# Mutating a nanobody against adenylate kinase isoenzyme 5-like

Target, adenylate kinase isoenzyme 5-like from Amniota: MVDTGETFDTGSDYEDQGDDQFNVFGEDTVGGFMEDLRKYKIIFMIGGPGSGKGTQCRKLVEKYGLTHLSTGELLRRELASGSERSKVISDVMDRGDPAPSGIILELLREAMVASLSNTQGFLIDGYPREVKQGEEFGRRIGGPHLVICMDCSADTMTNRLLRRSQSGPGADDTPKAIAKRLEAYYRVSIPVIAYYEPKTRLHKINAEGTPEEVFLQLCAAMDSIF

Starting nanobody, numbered sequentially: QVQLVESGGGVVQPGRSLRLSCAASGSSFGRYIMGWYRQAPGKQRELVASIRKFPDITNYADSVKGRFTISRDNSKNTMYLQMNSLKPEDTAVYYCYAKSPGGSVVFPRPEKIYWGQGTQVTVSS

The two are predicted to dock like this:
Amino acid sequence: MVDTGETFDTGSDYEDQGDDQFNVFGEDTVGGFMEDLRKYKIIFMIGGPGSGKGTQCRKLVEKYGLTHLSTGELLRRELASGSERSKVISDVMDRGDPAPSGIILELLREAMVASLSNTQGFLIDGYPREVKQGEEFGRRIGGPHLVICMDCSADTMTNRLLRRSQSGPGADDTPKAIAKRLEAYYRVSIPVIAYYEPKTRLHKINAEGTPEEVFLQLCAAMDSIF
Amino acid sequence: QVQLVESGGGVVQPGRSLRLSCAASGSSFGRYIMGWYRQAPGKQRELVASIRKFPDITNYADSVKGRFTISRDNSKNTMYLQMNSLKPEDTAVYYCYAKSPGGSVVFPRPEKIYWGQGTQVTVSS
């Protein structure tokens, strides 16, 4: 059953019973999947609200066959699941505290493992939110192999956010609310960028231009590892 | 939108070899997971071999391990299946395929799989 994969292909069932259906999704053997994760390119995407990050993530996913993992969306999915873990998350978030780092890393690892048969790499968005998270990710999983920073001025992000709030129903962010969102972004991102800049390949992408101009820069960065 | 064209099939005696080719046109070749399925008369279609570049991984069905080798040449947009030590049981129509991987984990999109027309391999005495 649990096979000694560390030494050989044991257990006829595991060794490839012809059940190694290409793209048999959902294999969840912890040890084996952790080793498999290390073969994959992992990209961290850092960018503030109004930087165009969402648009660019979608374009990268399509062009490079990446699996986009948003920690915010993973948390929302877990909360909707009704699991025991979702109750822990809900209690912490009801107190105004951030979701526990250990749970976030678990959610990321599980989603990565579930995607192994159908991905060419991982584009991770919303993580890390502190240096300790990045350290633990590297220790437990490996990478990242590339960190992308969507670099644009606070004025640009503010103007883009104001325009969105004026053109959408119920999206009337005030300048003061926008300023608070940007402050929170910088508080999280500055230490994380500083941590990665000397340790890994980090590209600051000028996000002031059009989506196409920004995407060309992103492709150049991606081509350095793909 | 990739188009796949197989070639290299034929009739051979047991123990001989064939090399199948799958030429791709259209979109970027390197981003797809590619491979071969086969279907013998009266049997289920089965995966034979698959290959991806990122990461560089190949997989094989048990029935062909050690005898078949999958490879790809991204500069020529072509995938190959070298089939050695052929057996009557290998008789089938062989289909190449390409699959676009990835997507959002929370909001997955439908898979798009592209198939070739198939090429017949017959192994008989």

All structures and binding effects here are computed estimates awaiting experimental confirmation.

## p.Gly102Asn

In the binder's CDR3, Gly102 forms a backbone-to-backbone hydrogen bond with target Asn118. Is asparagine here favourable or unfavourable for binding?

Result: Predicted to be unfavourable, so the starting design stays. No reliable pose emerges, but the loop may need glycine's flexibility or small size.

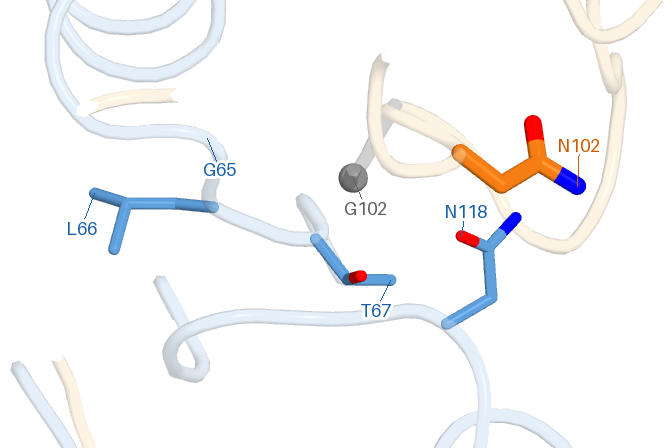
The p.Gly102Asn site, old residue gray and new orange, with target Gly65, Leu66, Thr67 and Asn118 in blue. These views use one predicted model apiece and draw its polar contacts as dashes; the description keeps to bonds found in a majority of the models.

## p.Ile33Ser + p.Tyr97His

CDR1 Ile33 rests against target Asn118, and CDR3 Tyr97 against target Phe22. Do these mutations strengthen or weaken the complex?

Result: They weaken it greatly in the prediction and are dropped. The pose is uncertain; lost packing at either site could be responsible.

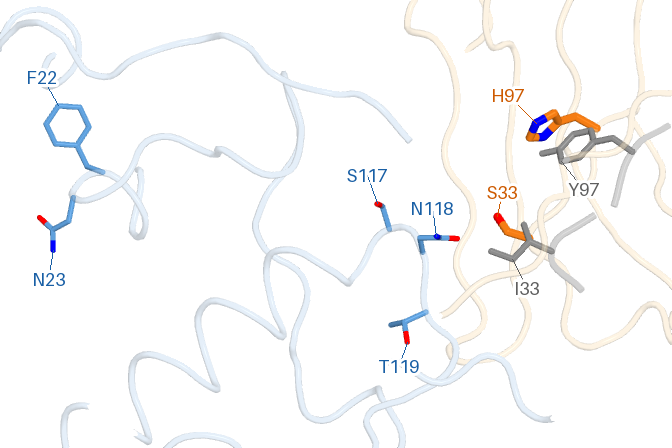
The p.Ile33Ser + p.Tyr97His sites with target Phe22, Asn23 and Asn118.

## p.Ser28Asn + p.Val106Tyr

CDR1 Ser28 has no lasting target contact, while CDR3 Val106 meets the target's helical Glu73 and Leu74. What is this pair likely to do to binding?

Result: It is predicted to enhance it, and this mutant becomes the running best. Tyr106 lies against target His68, Ser70 and Glu73 and hydrogen-bonds to Ser70, while Asn28 grazes target Lys63. Tyrosine's reach may help, but the pose shifts and neither mutation is tested alone.

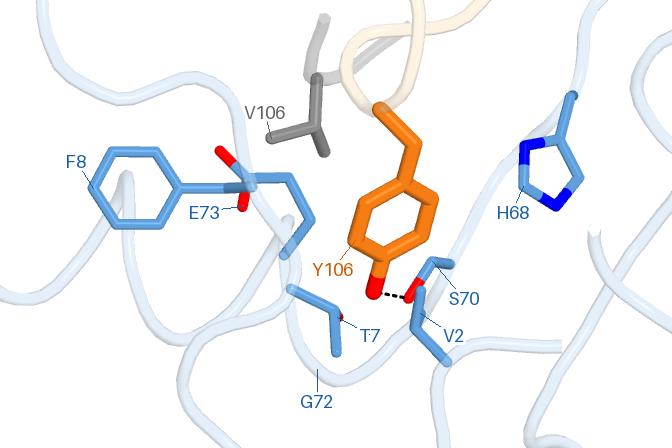
The p.Val106Tyr site with target His68, Ser70 and Glu73, the old binder overlaid on the new pose.

## p.Asn28Asp + p.Pro101His

Binder Asn28 grazes target Lys63, and CDR3 Pro101 nestles among the target's loop residues Gly65, Asn118, Thr119 and Gln120. Does the pair favour or disfavour binding?

Result: It strongly disfavours predicted binding and is discarded. No dependable pose is found; histidine may fit poorly where proline's compact ring sits.

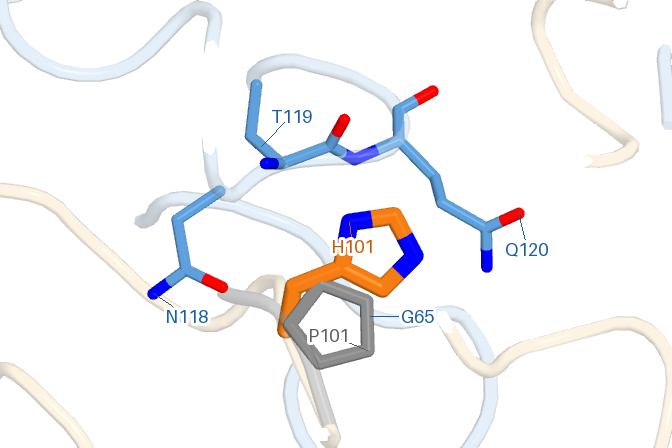
The p.Pro101His site overlaid on the earlier pose, with target Gly65, Asn118, Thr119 and Gln120.

## p.Arg52Leu + p.Pro101Gln

CDR2 Arg52 hydrogen-bonds to target Tyr40 and the backbone of Leu116, Ser117 and Thr119. Binder Pro101 sits against the same loops as before. Does binding get worse or better?

Result: Much worse, by prediction, so neither mutation is kept. The pose is unresolved. Leucine's side chain cannot donate hydrogen bonds and glutamine lacks proline's rigidity; either might matter.

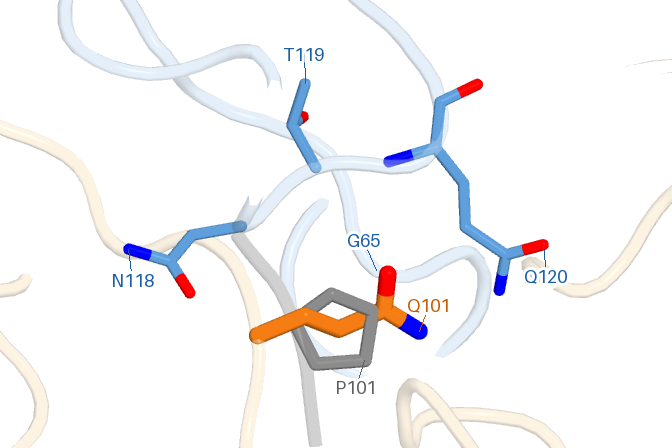
The p.Pro101Gln site with target Gly65, Asn118, Thr119 and Gln120.

## p.Ile33Gln + p.Pro55Asn

Binder Ile33 now only brushes target Ser117 and Asn118, while CDR2 Pro55 leans on target Lys39 and Tyr40. Would this mutant outcompete the running best?

Result: No, it is expected to lose badly. With no trustworthy pose, the loss of two nonpolar side chains is only a possible explanation.

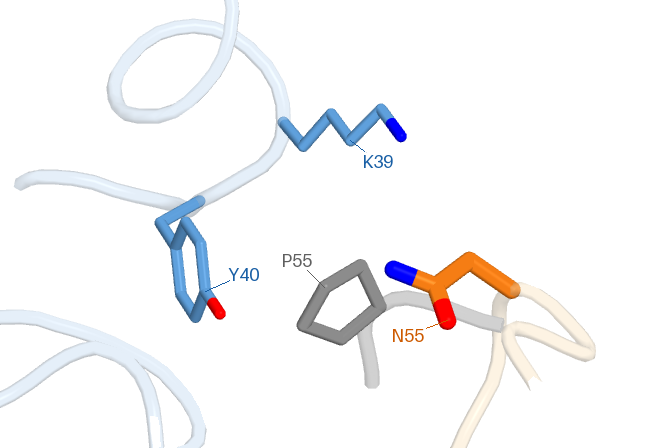
The p.Pro55Asn site overlaid on the earlier pose, with target Lys39 and Tyr40.

## p.Gly30Phe + p.Tyr106Ser

CDR1 Gly30 skims target Gln120, and binder Tyr106 covers target His68, Ser70 and Glu73. Is this pair favourable or unfavourable?

Result: Favourable in the model, making this the running best. In a shifted pose, Phe30's backbone hydrogen-bonds to target Gln120, while Ser106 keeps only faint contact with tyrosine's former partners. That ring appears dispensable here, although the gain cannot be assigned to either mutation.

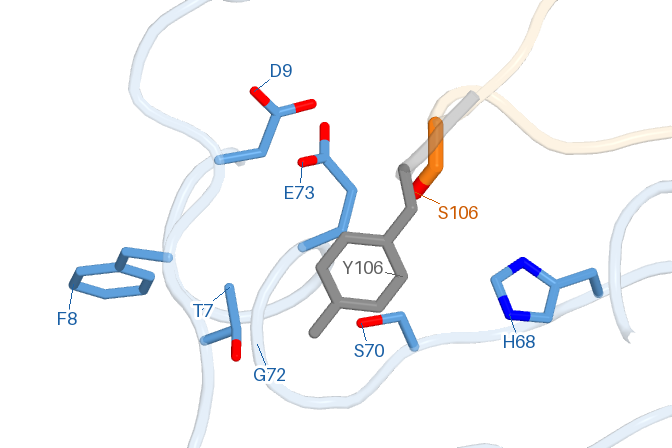
The p.Tyr106Ser site with target His68, Ser70 and Glu73.

## p.Phe54Ser

CDR2 Phe54 presses against target Gln120 and Phe226, its backbone hydrogen-bonding to Gln120. Does serine strengthen or weaken the complex?

Result: It is predicted to do neither, and Phe54 stays. Ser54 makes no stable contact and neighbouring Pro55 loses its packing. New hydrogen bonds from binder Asn28 and Tyr32 to target Lys63 and Gln120, respectively, may compensate.

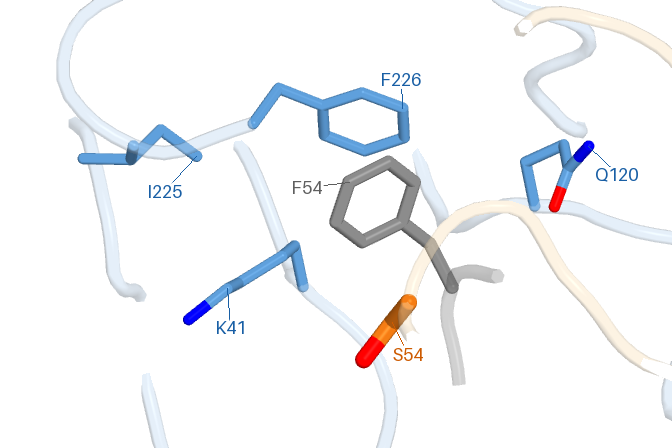
The p.Phe54Ser site with target Gln120, Ile225 and Phe226.

## p.Arg52Gln

Binder Arg52 now hydrogen-bonds to the target backbone at Leu116 and Thr119 and touches Ser117. What is glutamine likely to do to binding?

Result: Likely nothing, the prediction suggests, so Arg52 remains. Gln52 keeps the Thr119 bond, and binder Arg109 gains contact with target Val61. A neutral hydrogen-bond donor seems sufficient.

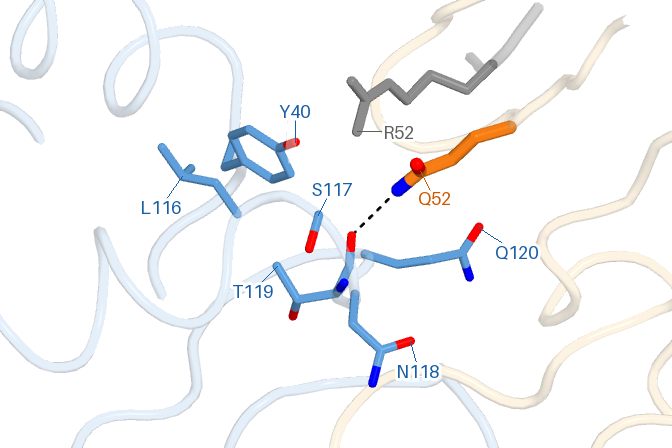
The p.Arg52Gln site with target Tyr40, Leu116, Ser117 and Thr119.

## p.Ser104Gln + p.Phe107Asn

In CDR3, Ser104 touches and hydrogen-bonds to target His68, while Phe107 lies across target Cys57, Arg58, Val61 and His68. Do these mutations favour or disfavour binding?

Result: They disfavour modelled binding and are dropped. Gln104 preserves the His68 contacts, but Asn107 loses hold of the target. Missing aromatic packing is the likelier cause, though it is not isolated.

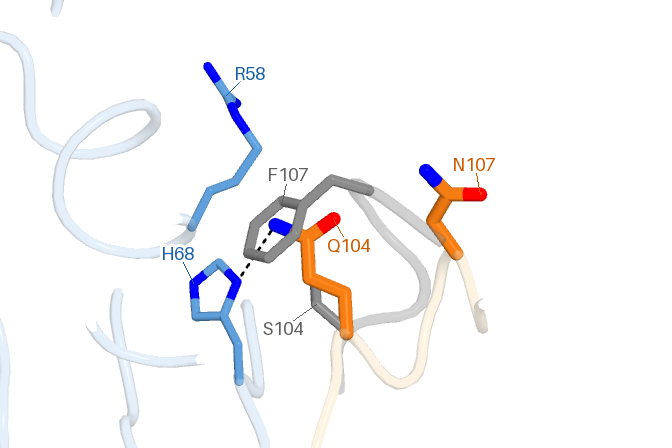
The p.Ser104Gln + p.Phe107Asn sites with target Arg58 and His68, the old binder overlaid on the new pose.

## p.Gly103Ala

CDR3 Gly103 pairs its backbone with those of target Leu66 and His68, where a strand begins. Does binding get worse or better with alanine?

Result: Better, as computed, and Ala103 joins the running best. Both backbone bonds persist. As the pose shifts, binder Arg31 gains a salt bridge to target Asp223 and binder Lys99 a hydrogen bond to target Asn118, while binder Phe30 and Phe54 lose their bonds to target Gln120. The methyl group may steady the loop.

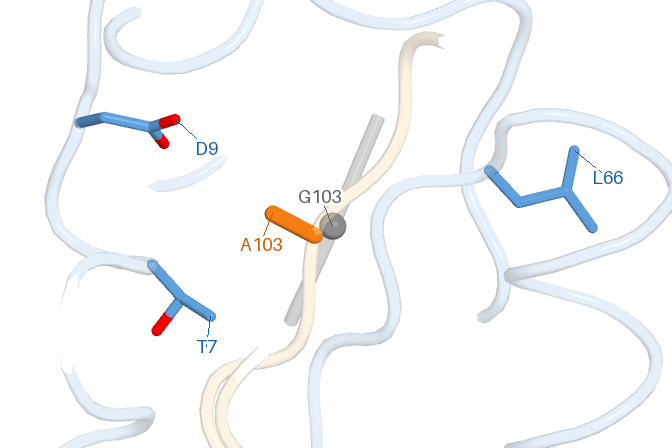
The p.Gly103Ala site with target Thr7, Asp9 and Leu66, the old binder overlaid on the new pose.

## p.Pro101Gly

Binder Pro101 still sits among target Gly65, Asn118, Thr119 and Gln120. Would the glycine mutant outcompete the running best?

Result: No, it is predicted to lose by a wide margin. Gly101 only grazes target Val61, Gly65 and Asn118, and binder Lys112 loses its salt bridge to target Glu62. Proline probably supplies both packing surface and rigidity, which would also fit the histidine and glutamine mutants.

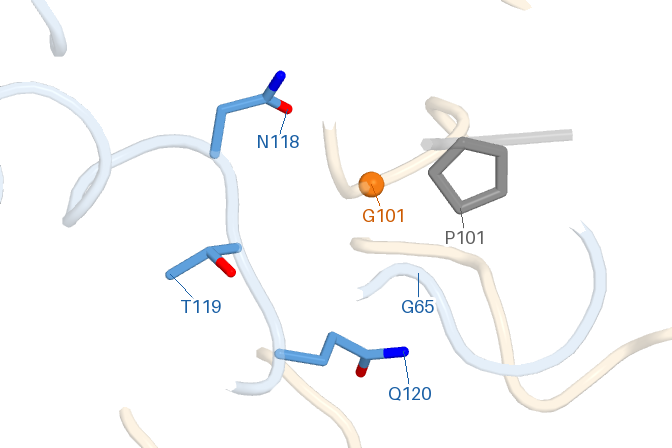
The p.Pro101Gly site with target Gly65, Asn118, Thr119 and Gln120.

## p.Phe54Tyr + p.Ala103Gly

Binder Phe54 contacts target Gln120 and Phe226, and binder Ala103 pairs with target Leu66 and His68. Is this combination favourable or unfavourable?

Result: Unfavourable in the prediction, and not retained. Both positions keep their partners, but binder Lys99 and Val105 lose hydrogen bonds to target Asn118 and His68, respectively. Undoing the beneficial alanine plausibly explains the decline.

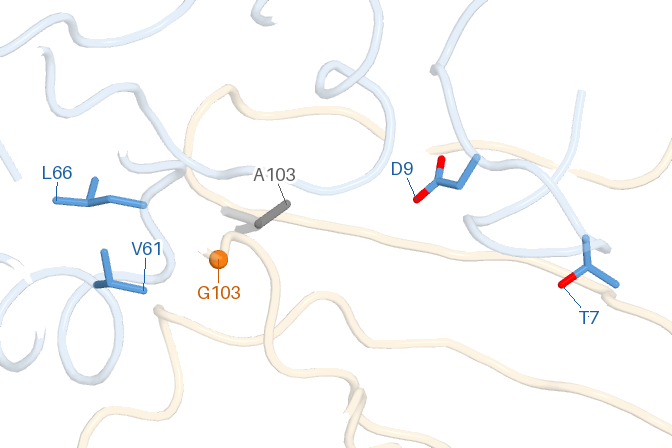
The p.Ala103Gly site with target Thr7, Asp9, Val61 and Leu66.

## p.Lys53Gln + p.Ala103Leu

CDR2 Lys53 scarcely reaches target Gln120, while binder Ala103 bonds to the target backbone at Leu66 and His68. Does this pair strengthen or weaken the complex?

Result: It weakens the modelled complex sharply and is discarded. Gln53 remains marginal; Leu103 keeps both bonds and adds contact with target Thr67. These contacts do not explain the loss, though leucine's bulk might strain the loop.

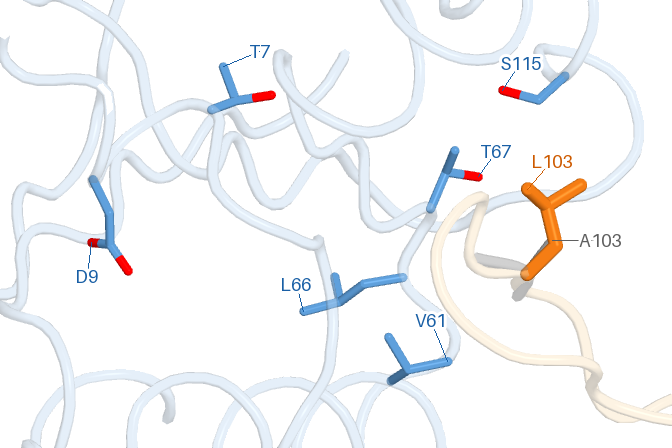
The p.Ala103Leu site with target Val61, Leu66 and Thr67.

## p.Val105Pro + p.Phe107Trp

CDR3 Val105 hydrogen-bonds through its backbone to target His68 and Arg77 and lies against Leu69, Ser70, Glu73 and Arg77. Binder Phe107 meets target Arg58 and Val61. What are these mutations likely to do to binding?

Result: They are expected to diminish it greatly, so the running best stands. Trp107 touches more of the target, but Pro105 retains only packing against Arg77. Proline lacks an amide hydrogen and probably breaks the strand pairing, though tryptophan may contribute.

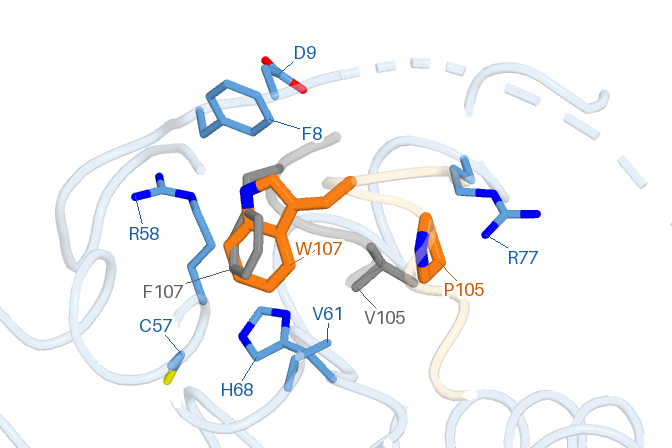
The p.Val105Pro + p.Phe107Trp sites with target Arg58, Val61, His68 and Arg77.

## What this target wants from a binder

The overall best carries p.Ser28Asn + p.Gly30Phe + p.Gly103Ala + p.Val106Ser. Its interface is confidently modelled, and its predicted binding is far better than the starting design's.

Final sequence: QVQLVESGGGVVQPGRSLRLSCAASGSNFFRYIMGWYRQAPGKQRELVASIRKFPDITNYADSVKGRFTISRDNSKNTMYLQMNSLKPEDTAVYYCYAKSPGASVSFPRPEKIYWGQGTQVTVSS

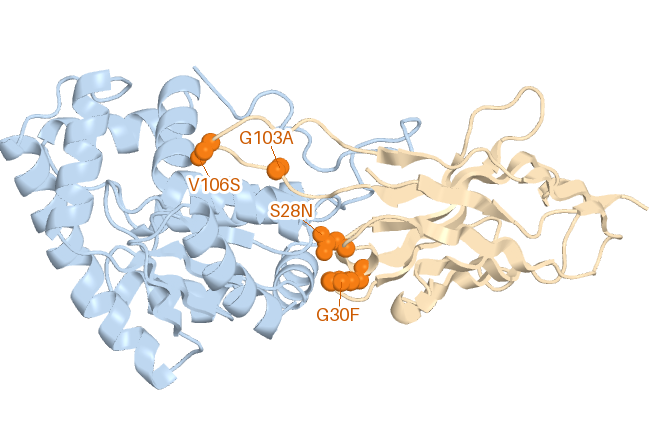
The final complex, target pale blue and binder pale orange, with mutated side chains as orange spheres.

The predictions favour a CDR3 whose backbone pairs with target Leu66, His68 and Asn118. The clearest preferences are rigid proline at binder position 101, glycine at 102 and small alanine at 103. Paired mutations suggest keeping a backbone donor such as valine at 105 and phenylalanine at 107, against the target helix bearing Arg58 and Val61.

CDR2 looks more tolerant, accepting arginine or glutamine as a donor at 52 and phenylalanine or serine at 54. The predictions argue against replacing binder Pro101 and, less certainly, against bulk at 103, proline at 105 and polar replacements at 33 or 107.